The target is the 50S ribosomal protein L7ae-like protein from Eubacteriales.

Target sequence: MDFKIRAGARVVGLKQSLRAIRDGLAAEVYLADDAQQSVRTPVLNLCAEKGIEPVHVPTMASLGKACGISVGASVAVSLKN

Starting nanobody, numbered sequentially along the chain: QVQLVESGGGLVQAGGSLRLACIASGRTSSIDIMAWFRQAPGKEREFVAAIILFVDLPYYGESVKGRFTISRDNAKNTVYLQMNRLKPEDTAVYFCAADLNVSGNRIDGDGYDFWGQGTQVTVSS

Backbone model:
């Protein structure tokens, strides 16, 4: 599956993603289905609180590849222009 | 430098309740996540609950979900653990932890920079 992230600036990782969502900076939120619950639960809860529907990505490997990094990613956020 | 002091531990009968507090002092303005862990004699330290302060969101260990509630004081620097429907298996020293380090993407991992001395909770049958 060839998954693509919205073009532009982004952040990767739990704390950076949560801060971006909190601050209203998220254009899209990407969340891996196989990520640990300690990442998934806080992201889903904050997204629900903010009225955001995250994009579900099948695997951390796919999300990492889409972010252009050599490791898997649990969560990433593309930032508003 | 941050110092963490736990309080509220004690002896309680099974089915009872206790409320623990963790008071942070020192350079507290940058604390991002505070957590509770527990350790029973002869066992590994176990994650209990955390609160992600900058978004005010809790996360719970599976063994305590639905029974324990983590919260914060609006005046900040204090985090509480409300423990309801206590079981003998909850008997442990409870430790407060703060500031998940840069390598810690795991809220339930032990990569926290600051730790308290612990408070004893004993649940009798």
């Amino acid at each position: 599956m060839d998954f693509k992230i919205r073009a532009g600036a982004r952040v990767v990782g739990l704390k950076q993603s949560l801060r971006a969502i909190r601050d209203g900076l998220a254009a899209e939120v990407y969340l891996a289905d196989d990520a640990q619950q300690s990442v998934r639960t806080p992201v889903l809860n904050l997204c629900a609180e903010k009225g955001i529907e995250p994009v579900h990505v099948p695997t951390m490997a796919s999300l990492g590849k889409a972010c252009g990094i050599s490791v898997g990613a649990s969560v990433a956020v593309s930032l508003k222009n | 430098q941050v110092q963490l002091v736990e309080s509220g531990g004690g002896l309680v009968q099974a089915g009872g309740s206790l409320r623990l507090a963790c008071i942070a002092s020192g350079r507290t303005s940058s604390i991002d996540i505070m957590a509770w862990f527990r350790q029973a004699p002869g066992k590994e330290r176990e994650f209990v609950a955390a609160i992600i302060l900058f978004v005010d969101l809790p996360y719970y260990g599976e063994s305590v979900k639905g029974r324990f509630t983590i919260s914060r004081d609006n005046a900040k620097n204090t985090v509480y653990l409300q423990m309801n429907r206590l079981k003998p298996e909850d008997t442990a020293v409870y430790f407060c932890a703060a500031d998940l380090n840069v390598s810690g993407n795991r809220i339930d991992g032990d990569g926290y920079d600051f730790w308290g001395q612990g408070t004893q909770v004993t649940v009798s049958s």

All structures and binding effects described here come from computation rather than experiment.

## Design 1: p.Phe54Glu + p.Asn105Tyr

In the binder's CDR2, Phe54 lies against target Lys15, Leu18, Arg19 and Arg22, and its backbone hydrogen-bonds to Arg22. In CDR3, Asn105 grazes target Leu14 and Val39. The replacements bring a large predicted loss, with no reliable binding arrangement. Putting a carboxylate against leucine and the hydrocarbon stems of basic residues may be costly, although Tyr105 could also contribute.

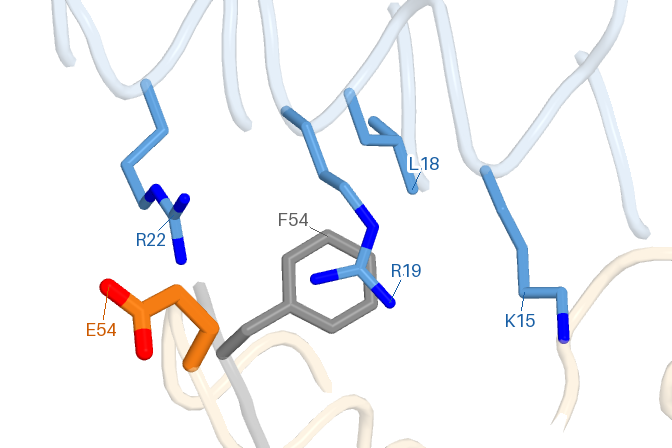
The p.Phe54Glu replacement, with the old side chain gray, the new one orange, and target Lys15, Leu18, Arg19 and Arg22 blue. In every panel, a dashed line is a polar contact in that particular model; the text goes by what most predictions agree on, which may be fewer bonds.

## Design 2: p.Val102Leu

Val102 in CDR3 has no consistent target contact. With leucine here, the nanobody is predicted to bind more weakly than the starting design, which remains the current lead. Leu102 only brushes target Lys15 and Gln16, and these contacts do not explain the loss.

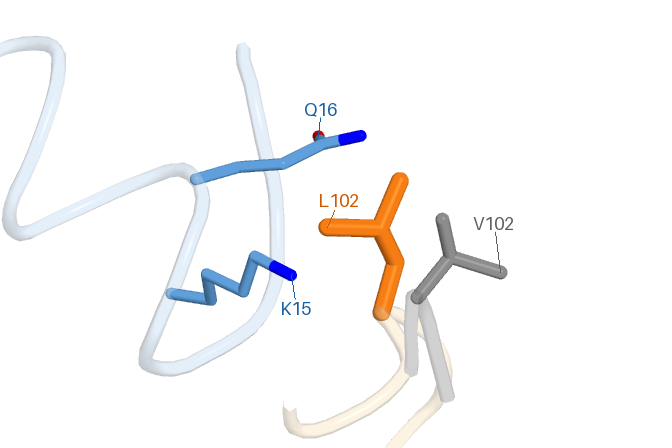
The p.Val102Leu replacement beside target Lys15 and Gln16.

## Design 3: p.Asp32Asn + p.Ile33Pro

Both CDR1 residues meet target Lys15, Asp32 through a salt bridge and Ile33 through packing. Predicted binding falls steeply, and the binder's placement becomes uncertain. Asparagine removes the charge and proline constrains the backbone, so either could be responsible.

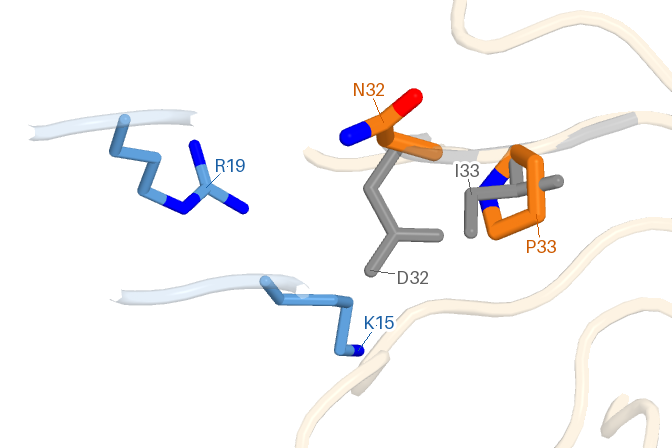
The p.Asp32Asn + p.Ile33Pro replacements with target Lys15 and Arg19.

## Design 4: p.Asp32Arg + p.Phe54Leu

Binder Asp32 pairs with target Lys15, while Phe54 covers the target helix from Lys15 to Arg22. This design is predicted to bind far more weakly, and no dependable complex emerges. Arginine probably meets repulsion from this basic patch, and leucine may cover it less fully than a ring.

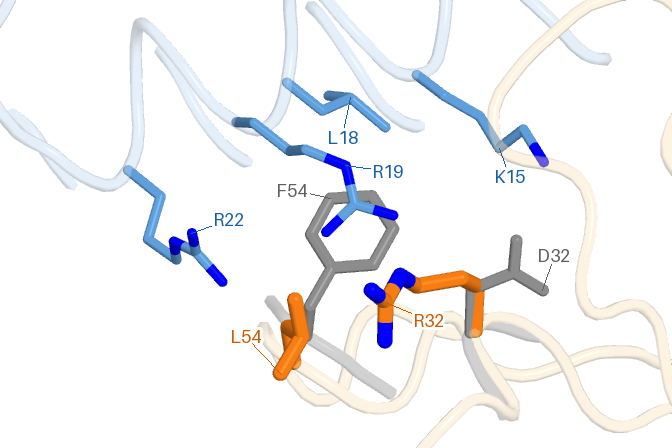
The p.Asp32Arg + p.Phe54Leu replacements with target Lys15, Leu18, Arg19 and Arg22.

## Design 5: p.Ser29Asp + p.Tyr59Val

Ser29 in CDR1 makes no lasting contact. Tyr59 in CDR2 rests against target Gln37, Ser38 and Thr41 and hydrogen-bonds to the Ser38 backbone. The result is a predicted gain, and this design becomes the current lead.

Val59 touches target Ser38 and Pro42, while Asp29 has no regular partner. Elsewhere, binder Asp99 gains a salt bridge to target Lys15, Val55 reaches target Leu18, and Leu57 leaves target Asn45. The smaller valine may let the binder settle differently, and the added charge may complement the basic helix, but the two effects cannot be separated.

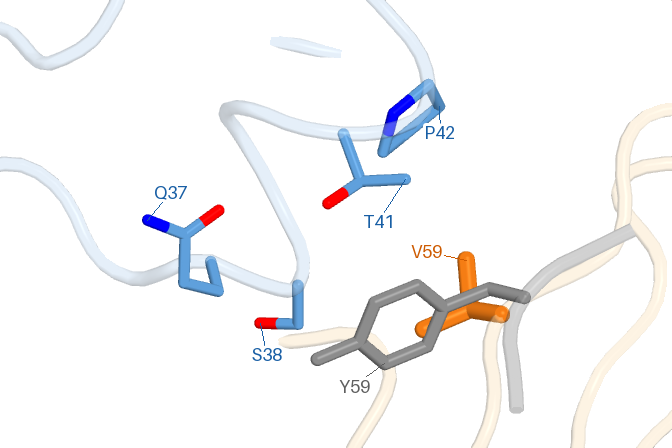
The p.Tyr59Val replacement with target Gln37, Ser38, Thr41 and Pro42.

## Design 6: p.Asp32Ser + p.Val55Thr

In the current lead, Asp32 forms salt bridges with target Lys15 and Arg19, and Val55 in CDR2 contacts target Leu18 and Arg22. A large predicted loss follows, leaving the contacts unresolved. Likely causes are the missing charge and a new hydroxyl beside the target's leucine.

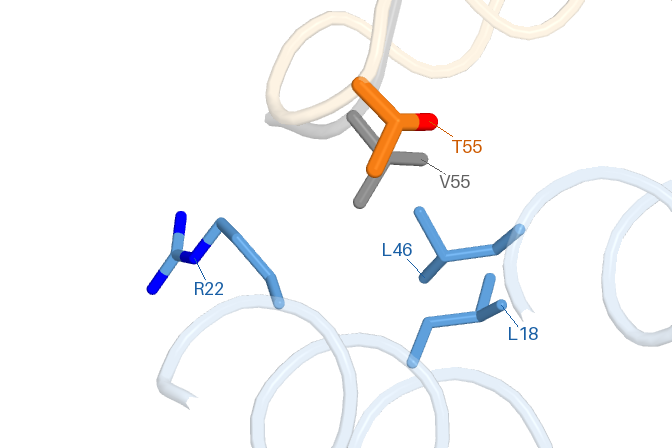
The p.Val55Thr replacement with target Leu18, Arg22 and Leu46.

## Design 7: p.Arg106Ser

Arg106 in CDR3 lies against target Gln36 and hydrogen-bonds to it. The serine variant is predicted to bind more tightly and is carried forward. Ser106 has no persistent contact, but binder Asn105 now meets target Gly13. Shedding a long, positive side chain may help the loop fit near the basic patch, outweighing the lost hydrogen bond.

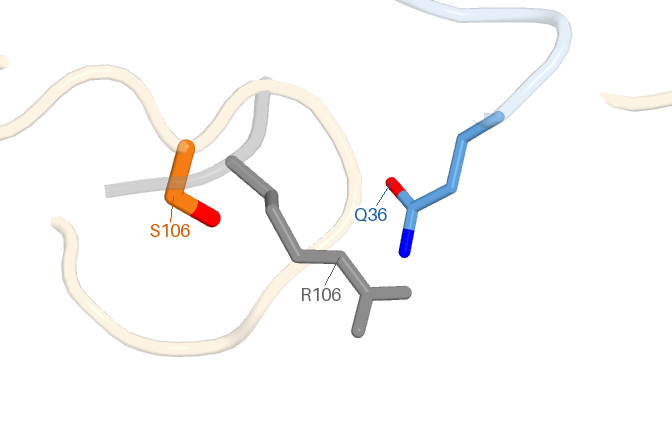
The p.Arg106Ser replacement beside target Gln36.

## Design 8: p.Asn101Tyr + p.Asp108His

Within CDR3, Asn101 skims target Lys15 and Arg19, and Asp108 touches and hydrogen-bonds to target Ser38. Binding is predicted to be much weaker than for the current lead, and the binder cannot be placed reliably. Crowding by either ring, or loss of the acid, could account for this.

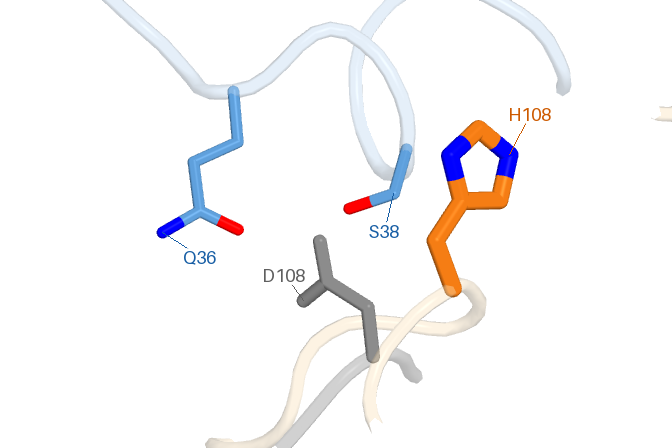
The p.Asp108His replacement with target Gln36 and Ser38.

## Design 9: p.Ser103Asp + p.Asn105Thr

Ser103 in CDR3 lightly contacts target Lys15. Binder Asn105 sits against target Gly13 and Leu14 and hydrogen-bonds to the Lys15 backbone. The pair gives a predicted loss. Asp103 gains a hydrogen bond to target Gln16, as does binder Asn101 to target Arg19, but Thr105 disengages. The new bonds may not repay the loss of the asparagine's close fit.

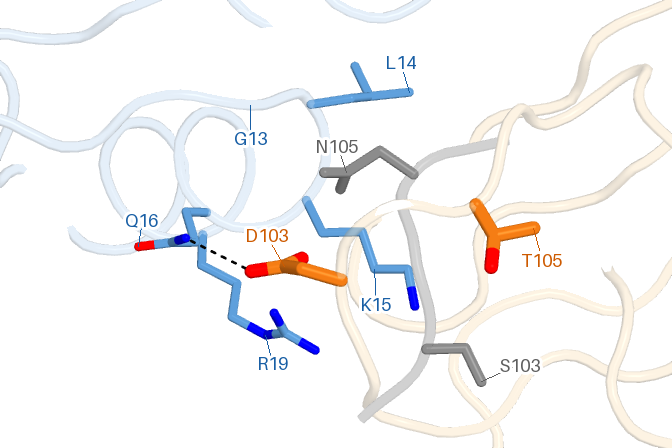
The p.Ser103Asp + p.Asn105Thr replacements with target Gly13, Leu14, Lys15, Gln16 and Arg19.

## Design 10: p.Asp32Ala + p.Ser103Gly

Binder Asp32 bridges target Lys15 and Arg19, whereas Ser103 only just reaches that lysine. The predicted loss is large, with no well-defined complex. Alanine's inability to form salt bridges is the likelier cause, though glycine may also loosen CDR3.

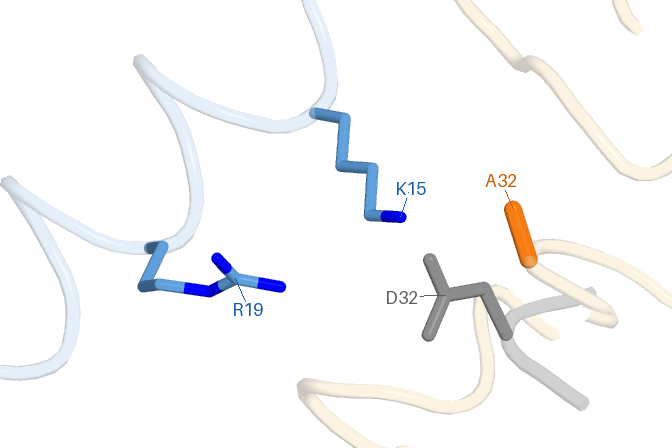
The p.Asp32Ala replacement with target Lys15 and Arg19.

## Design 11: p.Asp32Gln

Here only binder Asp32, the partner of target Lys15 and Arg19, changes. The design is predicted to bind far more weakly, and its orientation is uncertain. Glutamine can hydrogen-bond but is neutral, which suggests that polarity alone is insufficient here.

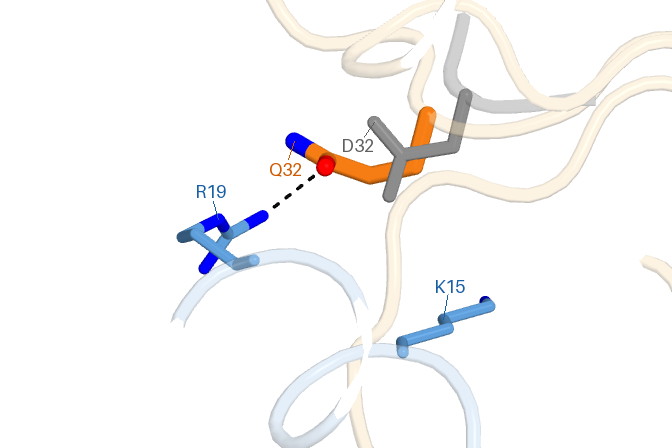
The p.Asp32Gln replacement with target Lys15 and Arg19.

## Design 12: p.Asp32Glu

Besides forming its salt bridges, binder Asp32 fits closely against target Lys15. Lengthening the acid produces a predicted loss, though a smaller one than with glutamine. Glu32 keeps both bridges but loses the packing, and binder Asn105 loses contact with target Leu14. Charge appears to matter most, with the shorter aspartate providing the better fit.

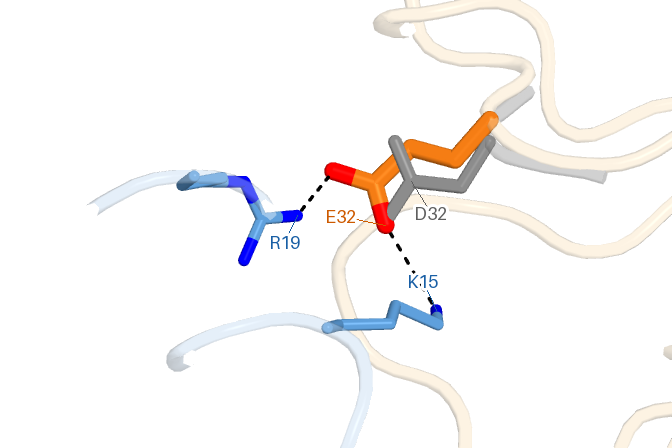
The p.Asp32Glu replacement with target Lys15 and Arg19.

## Design 13: p.Val59Ile + p.Asp99Gly

Binder Val59 contacts target Ser38 and Pro42, and Asp99 in CDR3 pairs with target Lys15. Predicted binding drops sharply. Ile59 meets target Thr41 and Pro42, while Gly99 has no stable contact.

Some new packing appears elsewhere, but the binder loses the Asp32 bridge to target Arg19, the Ile52 contact with target Leu18 and the Leu100 backbone hydrogen bond to target Lys15. Removing Asp99 plausibly unsettles this network, although isoleucine may share the responsibility.

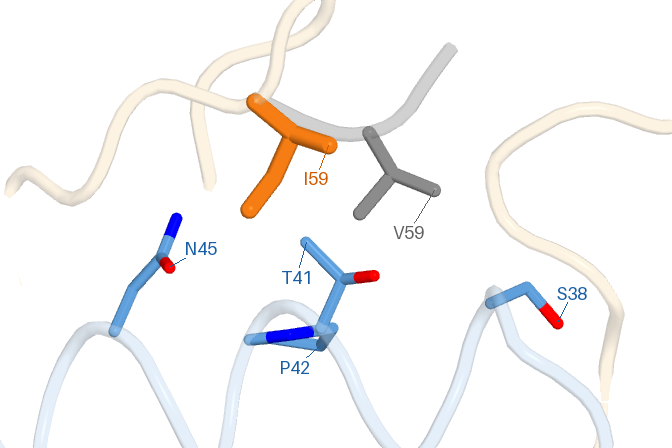
The p.Val59Ile replacement with target Ser38, Thr41, Pro42 and Asn45.

## Design 14: p.Asp32Leu + p.Asn101Leu

Binder Asp32 pairs with target Lys15 and Arg19, which binder Asn101 contacts only faintly. The two leucines bring a large predicted loss and no trustworthy binding geometry. Nonpolar side chains probably leave these target charges poorly compensated.

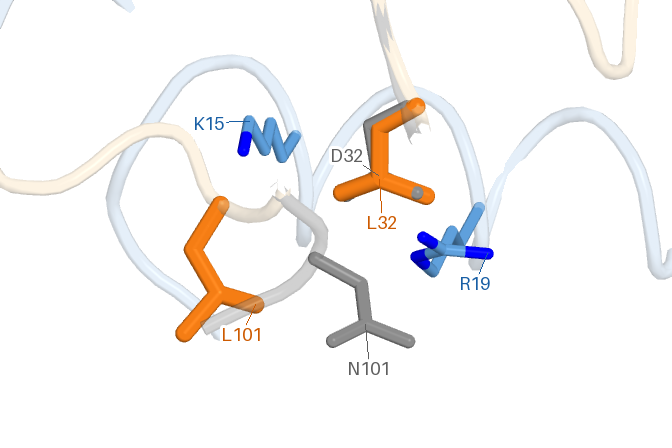
The p.Asp32Leu + p.Asn101Leu replacements with target Lys15 and Arg19.

## Design 15: p.Gly104Gln + p.Asp108Ser

In CDR3, the Gly104 backbone hydrogen-bonds to target Lys15, and Asp108 both touches and hydrogen-bonds to target Ser38. This variant is predicted to bind much more weakly. Gln104 merely grazes the lysine, and Ser108 keeps the hydrogen bond without the packing. The lost backbone bond and the reduced negative charge may both contribute.

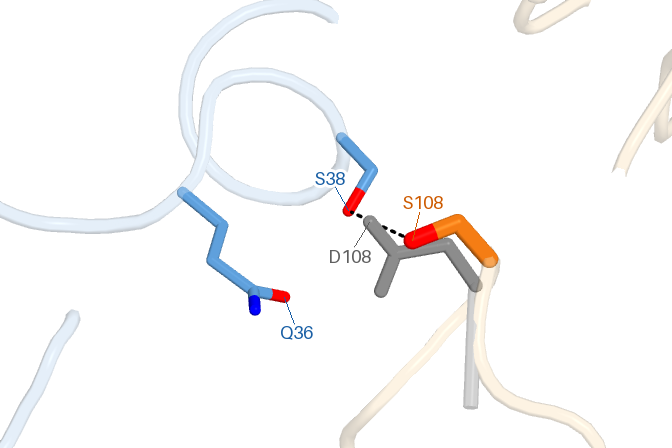
The p.Asp108Ser replacement with target Gln36 and Ser38.

## Design 16: p.Val59Phe + p.Gly104Asp

Binder Val59 rests on target Ser38 and Pro42, while Gly104 offers its backbone to target Lys15. Together the replacements yield a predicted gain, making this the current lead.

Phe59 covers target Gln37, Ser38 and Thr41, as the original tyrosine does in the starting design. Asp104 has no fixed partner, and binder Asn105 loses its packing with target Gly13 and Leu14, but the backbone of binder Ser103 takes over the bond to Lys15. Aromatic packing, added negative charge or both could explain the gain.

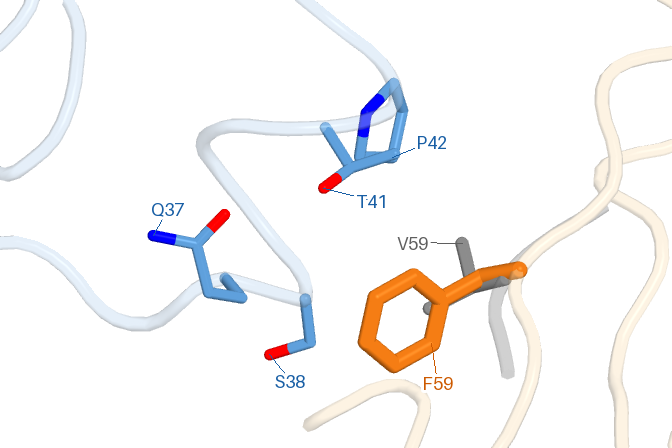
The p.Val59Phe replacement with target Gln37, Ser38, Thr41 and Pro42.

## Design 17: p.Asp32Gln + p.Ser103Gln

Binder Asp32 still bridges target Lys15 and Arg19, and the Ser103 backbone bonds to the same lysine. The outcome is a large predicted loss, without a credible model of the complex. Since p.Asp32Gln alone behaves similarly in design 11, it is probably sufficient here.

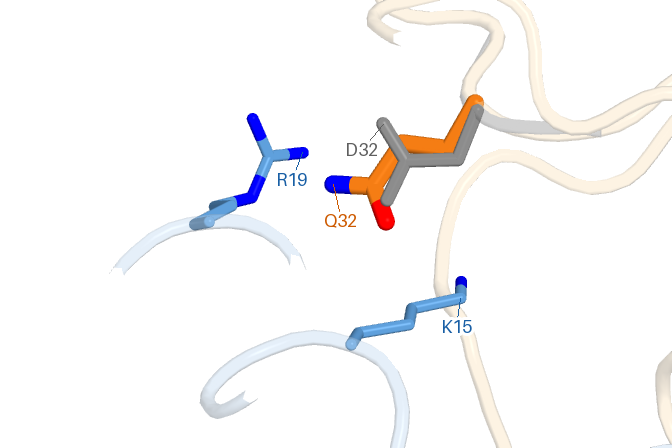
The p.Asp32Gln replacement beside target Lys15 and Arg19.

## The resulting nanobody

Design 16 is the best overall and is predicted to bind far more tightly than the starting nanobody, from which it differs by p.Ser29Asp + p.Tyr59Phe + p.Gly104Asp + p.Arg106Ser.

Final sequence: QVQLVESGGGLVQAGGSLRLACIASGRTDSIDIMAWFRQAPGKEREFVAAIILFVDLPFYGESVKGRFTISRDNAKNTVYLQMNRLKPEDTAVYFCAADLNVSDNSIDGDGYDFWGQGTQVTVSS

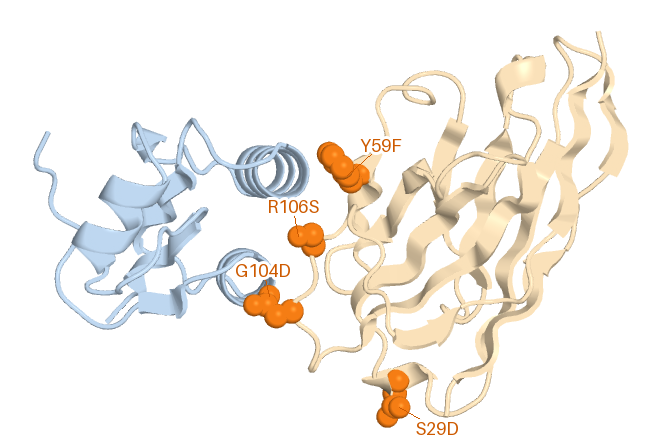
The final complex, with the target pale blue, the binder pale orange and side chains that differ from the start as orange spheres.

## What this target wants from a binder

The predictions favor acidic side chains facing target Lys15 and Arg19. The clearest preference is for aspartate at binder position 32, where even glutamate falls short. Binder Asp99 and the backbones of Leu100 and Ser103 complete the polar network around the lysine, with Ile33 alongside.

The favored designs also retain nonpolar CDR2 residues, Ile52, Phe54, Val55 and Leu57, across the target helices bearing Leu18, Pro42 and Leu46. Position 59 accommodates valine or an aromatic ring near target Ser38, with phenylalanine in the best design. In CDR3, Ile107 contacts target Leu14 and Ser38, Asp108 hydrogen-bonds to Ser38, and serine is preferred to arginine at 106.

Every predicted gain makes the binder more negative, but designs 1 and 9 show that added acid is no guarantee when close contacts are also altered. The predictions argue against neutral or positive residues at position 32 and, on the evidence of paired replacements only, against giving up Phe54, Asp99 or Asp108.